The binder covers a mostly helical surface of archaeal 30S ribosomal protein S6, where exposed hydrophobic side chains lie among lysines and other polar residues.

Target sequence: MKYSAIILVEGDSKIIKLFESEEKKFNNKRAFYKLNKKNGLIEFNIQAEDSTALRAMLNSITKNLIVYEKIKWITKQKKK

Starting minibinder, 73 residues: NKRFRVRMLIRAKPGVDVSEEDKQVLKEEPLEFEVEADDEEEAREEAENMLGFGRRVAEENGFVLTFEIEELQ

Predicted starting complex, target first:
């Protein structure tokens, strides 16, 4: 059974390049993601062979997004 | 393999000003997860790989990710 998911995040092209450089660490035979920029959003396009692999991929991505959100919040305040 | 609990914390680099409010934001909802590894060194490497994007974002903005690791059982 095949699974897919899409995660949409506000961000810019600099963040996309950083996520792309980590792509090989997360991607494997059972799950992978690809990044796109659409209408001012970063799109994670996730594919997985099974639900366990999907969950693992989502958990990895969301852990990184938690860090990103905290850093963006702190730095956005300082830049403004 | 053994099981480890990883607690990730975000710390400002020396010389980076962080308000008390920002320190609270960094401490809220700490990221915790488990990894399986042969020893603590391997667990740390796995955690660092899992958070590679977050580490790079943090470092570009004057922060570092630190990991507190505890063997379970």
């Amino acid at each position: 059974m095949k699974y897919s998911a899409i995660i949409l995040v506000e961000g810019d092209s600099k963040i996309i390049k950083l996520f792309e450089s980590e792509e090989k660490k997360f991607n494997n035979k059972r799950a992978f993601y690809k990044l796109n920029k659409k209408n001012g959003l970063i799109e994670f396009n996730i594919q997985a062979e099974d639900s366990t692999a999907l969950r693992a991929m989502l958990n990895s991505i969301t852990k990184n997004l938690i860090v990103y959100e905290k850093i963006k919040w702190i730095t956005k305040q300082k830049k403004k | 393999n053994k099981r480890f609990r990883v607690r990730m914390l975000i710390r400002a680099k020396p010389g980076v000003d962080v308000s008390e409010e920002d320190k609270q934001v960094l401490k809220e909802e700490p990221l915790e997860f488990e990894v399986e590894a042969d020893d603590e060194e391997e667990a740390r490497e796995e955690a660092e790989n899992m958070l590679g994007f977050g580490r790079r974002v943090a470092e570009e903005n004057g922060f570092v990710l630190t990991f507190e690791i505890e063997e379970l059982q």

Every structure and binding effect described here comes from computation, not measurement. Each design is built on and compared with the reference, the best design so far. Target residues are always marked as such; all others belong to the binder.

## Design 1

N49Y+F53I is predicted to strengthen binding and becomes the reference. In helix 2, N49 only grazes the target, whereas tyrosine reaches far enough to lie against target F26 and hydrogen-bond to the backbone of target K25. The smaller I53 gives up target I15 and Y68 but keeps target L18, F19 and N64. Either mutation could drive the gain.

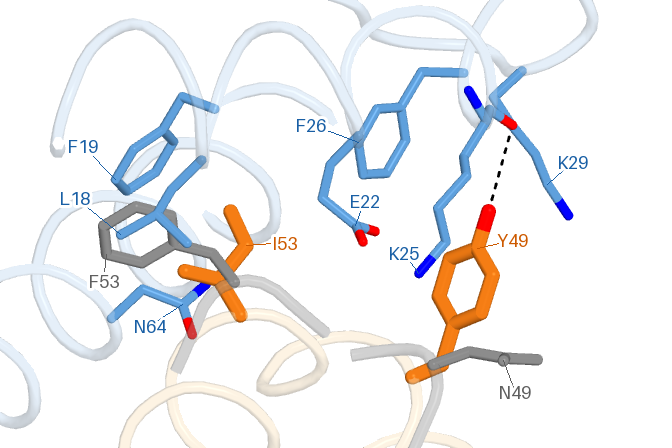
N49Y and F53I near target L18, F19, K25 and F26, with old side chains gray, new ones orange and target residues blue. Here and below, any dashes link polar atoms that lie close in one sampled model; the text goes by what most predictions agree on, which may be fewer bonds.

## Design 2

With D17E+Y49D, predicted affinity decreases. Loop residue E17 makes a backbone hydrogen bond with target K78, but D49 loses the bond to target K25 and scarcely reaches target F26. A short carboxylate is probably a poor substitute for the aromatic ring.

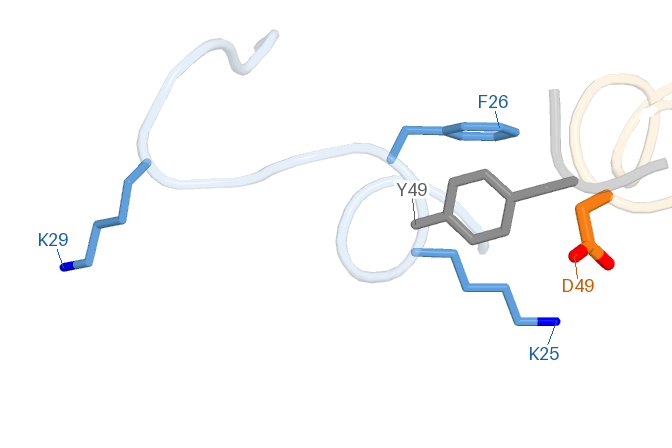
Y49D beside target K25, F26 and K29.

## Design 3

D17E+D22N+L26M+F63L is predicted to impair binding severely. In helix 1, residue 22 shifts from target I74 to target Q77, while M26 and L63 keep their predecessors' partners. Elsewhere, I10 loses target V67 and V25 loses target K70, suggesting a disturbance beyond the mutated sites.

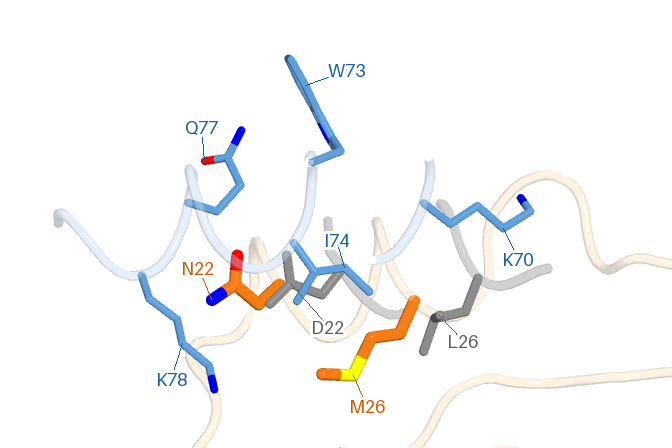
D22N and L26M near target I74 and Q77.

## Design 4

K23Y+L31D leaves predicted affinity essentially unchanged and is not kept. Position 23 has no lasting target contact in either form. Loop residue 31 gives up most of its contact with target I66, which therefore seems dispensable.

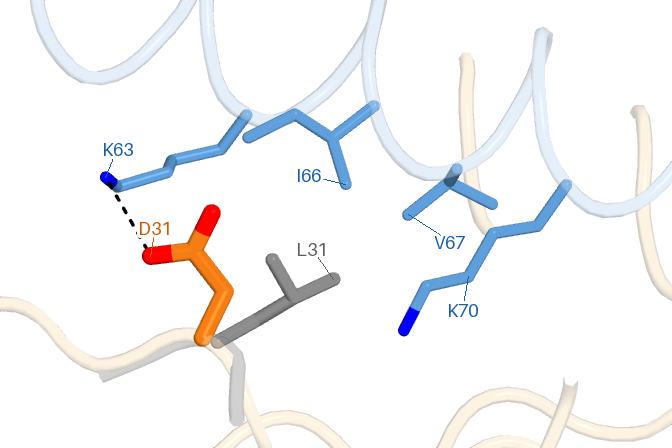
L31D near target K63, I66 and K70.

## Design 5

D17Y+E21D+L31M+R56L is predicted to weaken binding. M31 adds contact with target K63, but the shorter D21 leaves target W73. Replacing R56 trades a hydrogen bond to target S21 and a salt bridge to target E22 for nonpolar contact with target L18, possibly a poor exchange.

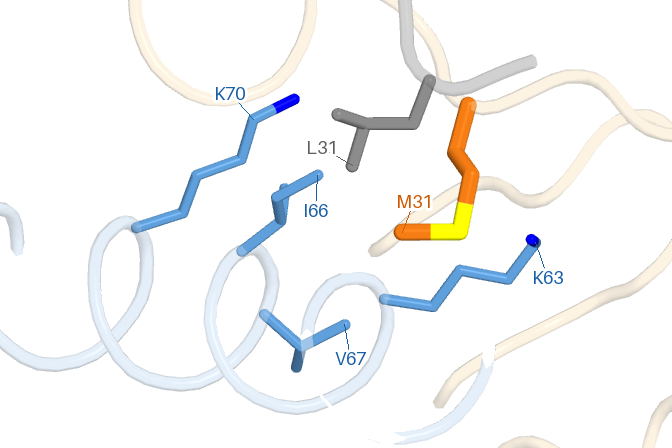
L31M beside target K63 and I66.

## Design 6

Predicted affinity decreases sharply with F33I+I53F. In strand 2, I33 still meets target K63. The restored F53 lacks isoleucine's contact with target L18, and L51 loses target K63 and N64. The bulkier ring may unsettle helix 2, although F33I could share the responsibility.

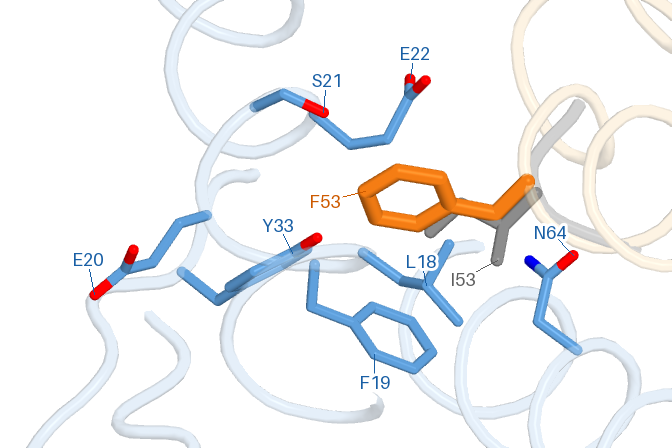
I53F among target L18, F19, E22 and N64.

## Design 7

G52H+R56L is predicted to impair binding. Where glycine only brushes target N64, histidine hydrogen-bonds to target E22 and rests against target K25. However, L56 again forfeits arginine's polar links to target S21 and E22. Together with design 5, this suggests that R56 is worth keeping.

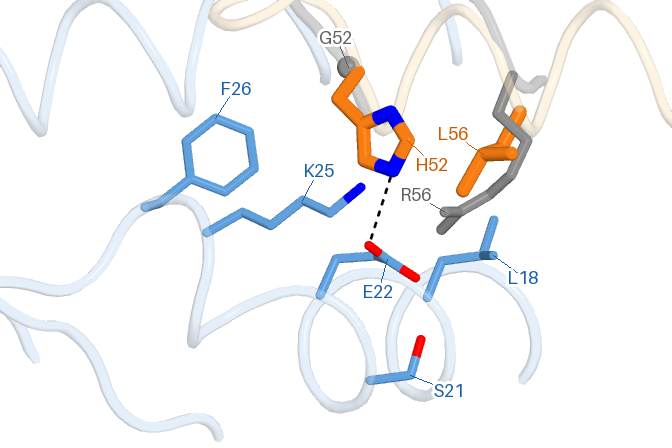
G52H and R56L near target L18, S21, E22 and K25.

## Design 8

With I53G+V57F, predicted affinity decreases. F57 retains valine's partners and adds target K14. G53 makes a backbone hydrogen bond with target E22 but has no side chain to cover target L18 and F19. Glycine's flexibility may also destabilize helix 2.

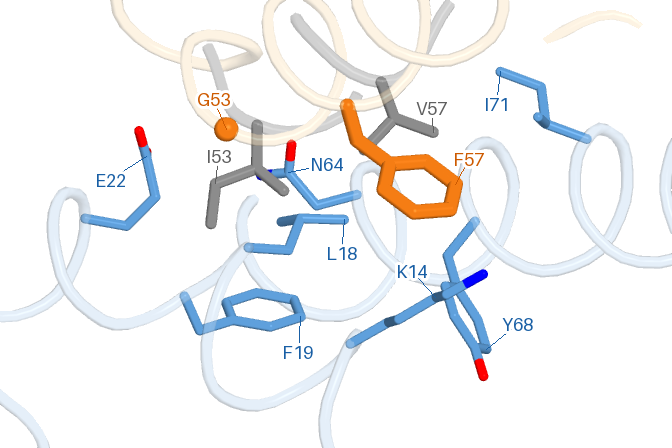
I53G and V57F near target K14, L18, F19 and Y68.

## Design 9

K27R+L31D+G52S+G54A is predicted to improve binding, and all four mutations pass into the reference. Unlike glycine, S52 hydrogen-bonds to target E22 and K25. A54 keeps the backbone bond to target N64 and sets a methyl group against target N64 and V67. R27, like the lysine before it, makes no stable contact, and D31 loosens contact with target I66. The glycine replacements are thus the likelier contributors, perhaps also by steadying helix 2.

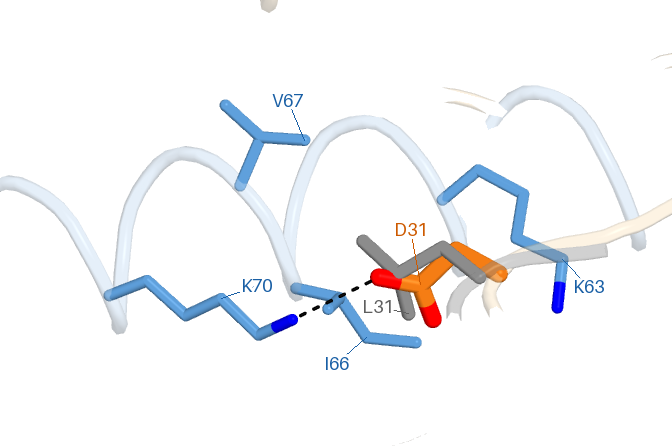
L31D alongside target K63, I66 and K70.

## Design 10

D17S+V25G+S52Q+I53Y is predicted to weaken binding greatly. The complex cannot be modelled reliably, so its contacts are unknown. In the reference, V25 lies against target K70, W73 and I74, and S52 and I53 both meet target E22. Removing the valine side chain while enlarging the other two may spoil both patches.

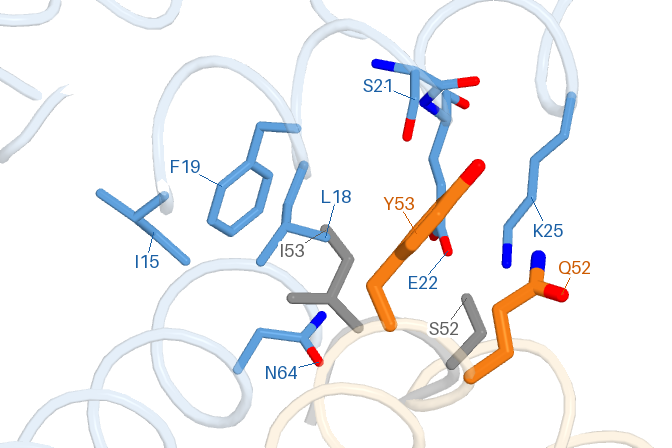
S52Q and I53Y overlaid on the reference pose, near target L18, F19, E22 and K25.

## Design 11

Predicted affinity decreases steeply with D22W+S52R. W22 still contacts target I74. R52 replaces serine's hydrogen bonds with a salt bridge to target E22, but brings its positive charge close to target K25. Nearby, Y49 loses a backbone bond to target K25 and M50 leaves target F26, hinting at crowding.

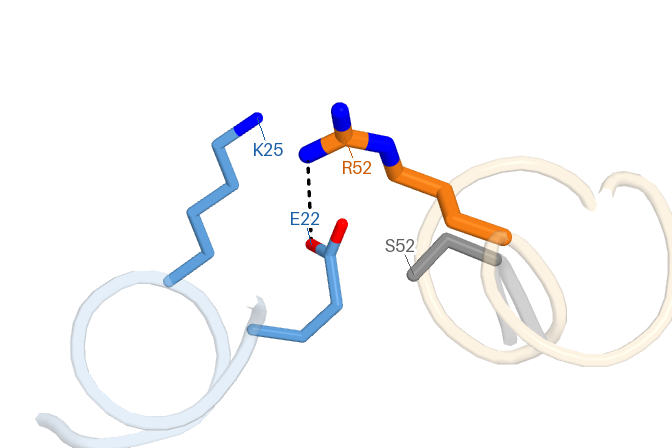
S52R beside target E22 and K25.

## Design 12

V16I+D22S+Q24R+S52R is predicted to impair binding. I16 and R24 have no persistent target partners, and S22 keeps target I74. R52 again pairs with target E22 beside the like-charged target K25, and the same losses at Y49 and M50 recur, casting further suspicion on this arginine.

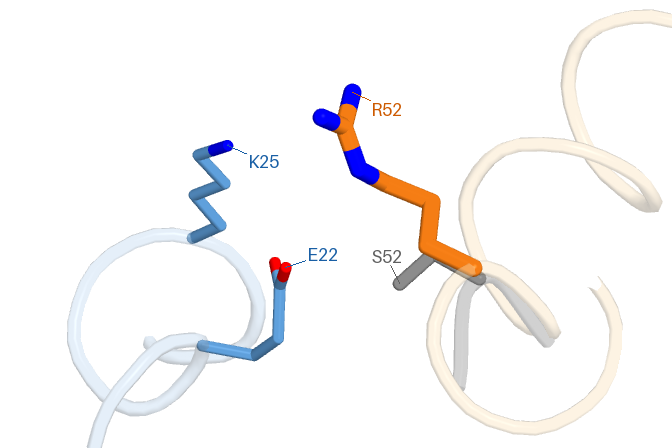
S52R with target E22 and K25.

## Design 13

L51R+S52R is predicted to weaken binding markedly. R51 keeps target K63 but loses leucine's contact with target N64. R52 bridges to target E22, while Y49 again loses a backbone bond to target K25. Although S52R is never tested alone, its salt bridge appears not to repay the disruption around it.

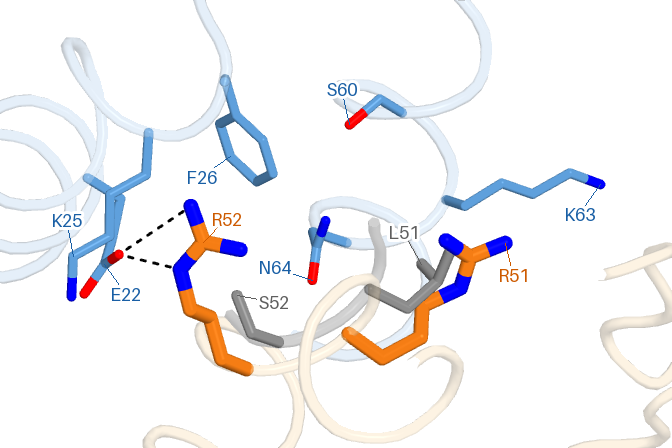
L51R and S52R near target E22, K25, K63 and N64.

## Design 14

With E21Y+I53K, predicted affinity decreases substantially. Position 21 goes from no stable contact to skimming target W73 and Q77. K53 keeps isoleucine's partners and adds a salt bridge to target E22, but Y49 loses contacts with target K25 and K29. Placing a charge beside the hydrophobic target L18 and F19 may also be costly.

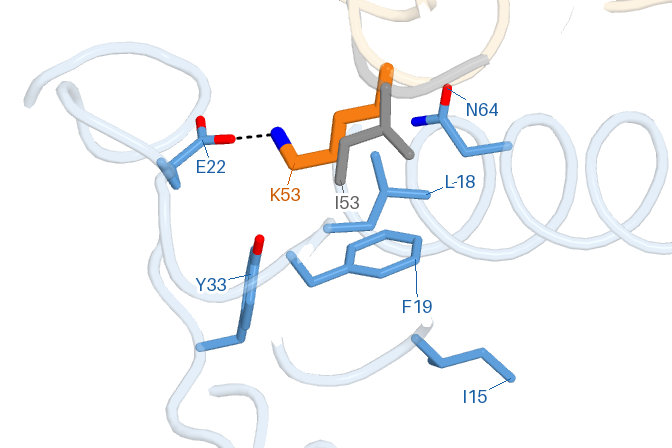
I53K among target L18, F19 and E22.

## Design 15

I10L+L26K is predicted to impair binding heavily. In strand 1, residue 10 moves from target V67 to target I71. In helix 1, K26 abandons leucine's contact with target I74 and only grazes target K70, another positive residue. Disrupted hydrophobic packing is a plausible cause.

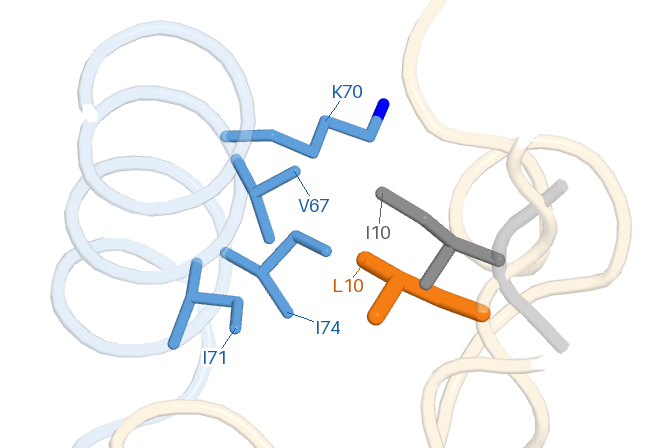
I10L near target V67 and I71.

## Design 16

M8I+I10D brings a large decrease in predicted affinity. M8 lies along target K63 and V67, whereas I8 hardly reaches the latter. D10 trades target V67 for a salt bridge with target K70. As in design 15, strand 1 seems to need its nonpolar hold on target V67.

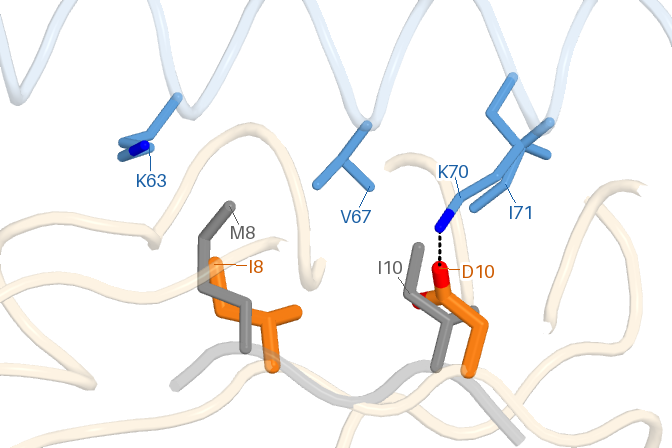
M8I and I10D near target K63, V67 and K70.

## Design 17

With D22A+E32P, predicted affinity increases, giving a new reference. A22 keeps target I74, P32 drops a faint contact with target K63, and nearby P30 gains target I66. These small shifts do not clearly explain the gain. Alanine may suit a helix and a hydrophobic neighbor better than aspartate does, and proline may stiffen the loop.

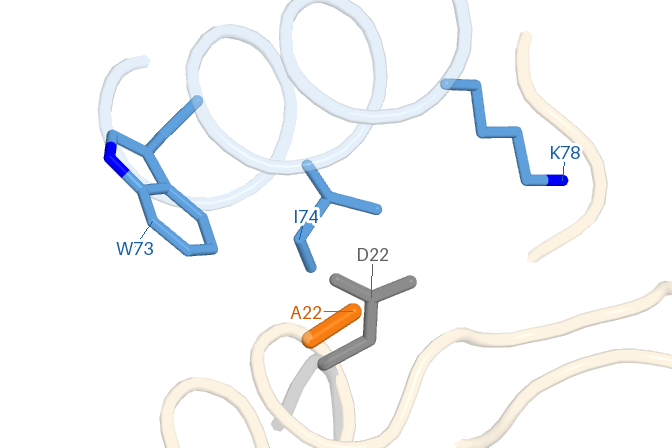
D22A beside target W73, I74 and K78.

## The resulting binder

Design 17 is the best overall, with predicted binding far stronger than at the start. It carries D22A+K27R+L31D+E32P+N49Y+G52S+F53I+G54A.

Final sequence: NKRFRVRMLIRAKPGVDVSEEAKQVLREEPDPFEVEADDEEEAREEAEYMLSIARRVAEENGFVLTFEIEELQ

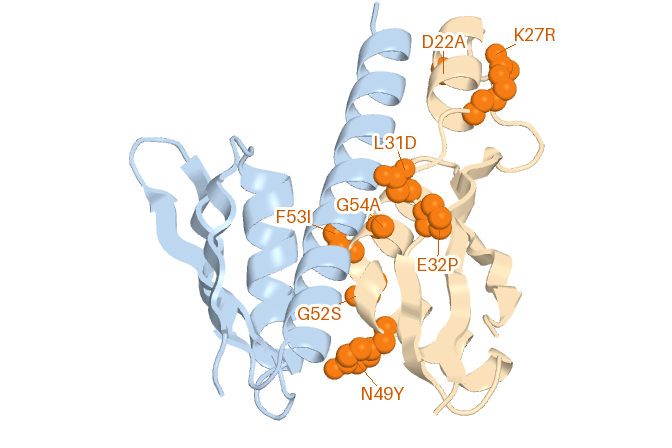
The final complex, with the target pale blue, the binder pale orange and side chains that differ from the start as orange spheres.

## What this target wants

Because mutations come in groups, preferences at single positions are inferences. Along helix 2, the predictions favor an aromatic Y49 against target K25 and F26, a small polar S52 linking target E22 and K25, an aliphatic I53 on target L18 and F19, and a compact A54 by target N64 and V67. They also favor keeping L51 against target K63 and N64, and R56 paired with target S21 and E22.

Elsewhere they favor nonpolar side chains: M8 and I10 on target V67, and A22, V25 and L26 around target I74. Positions 23 and 31 appear tolerant.

The predictions disfavor bulky residues at 52, glycine or aromatic rings at 53, and charges at 10, 26, 49, 51 or 53. Even on this lysine-rich surface, designs that gain a salt bridge while disturbing established packing are predicted to bind more weakly.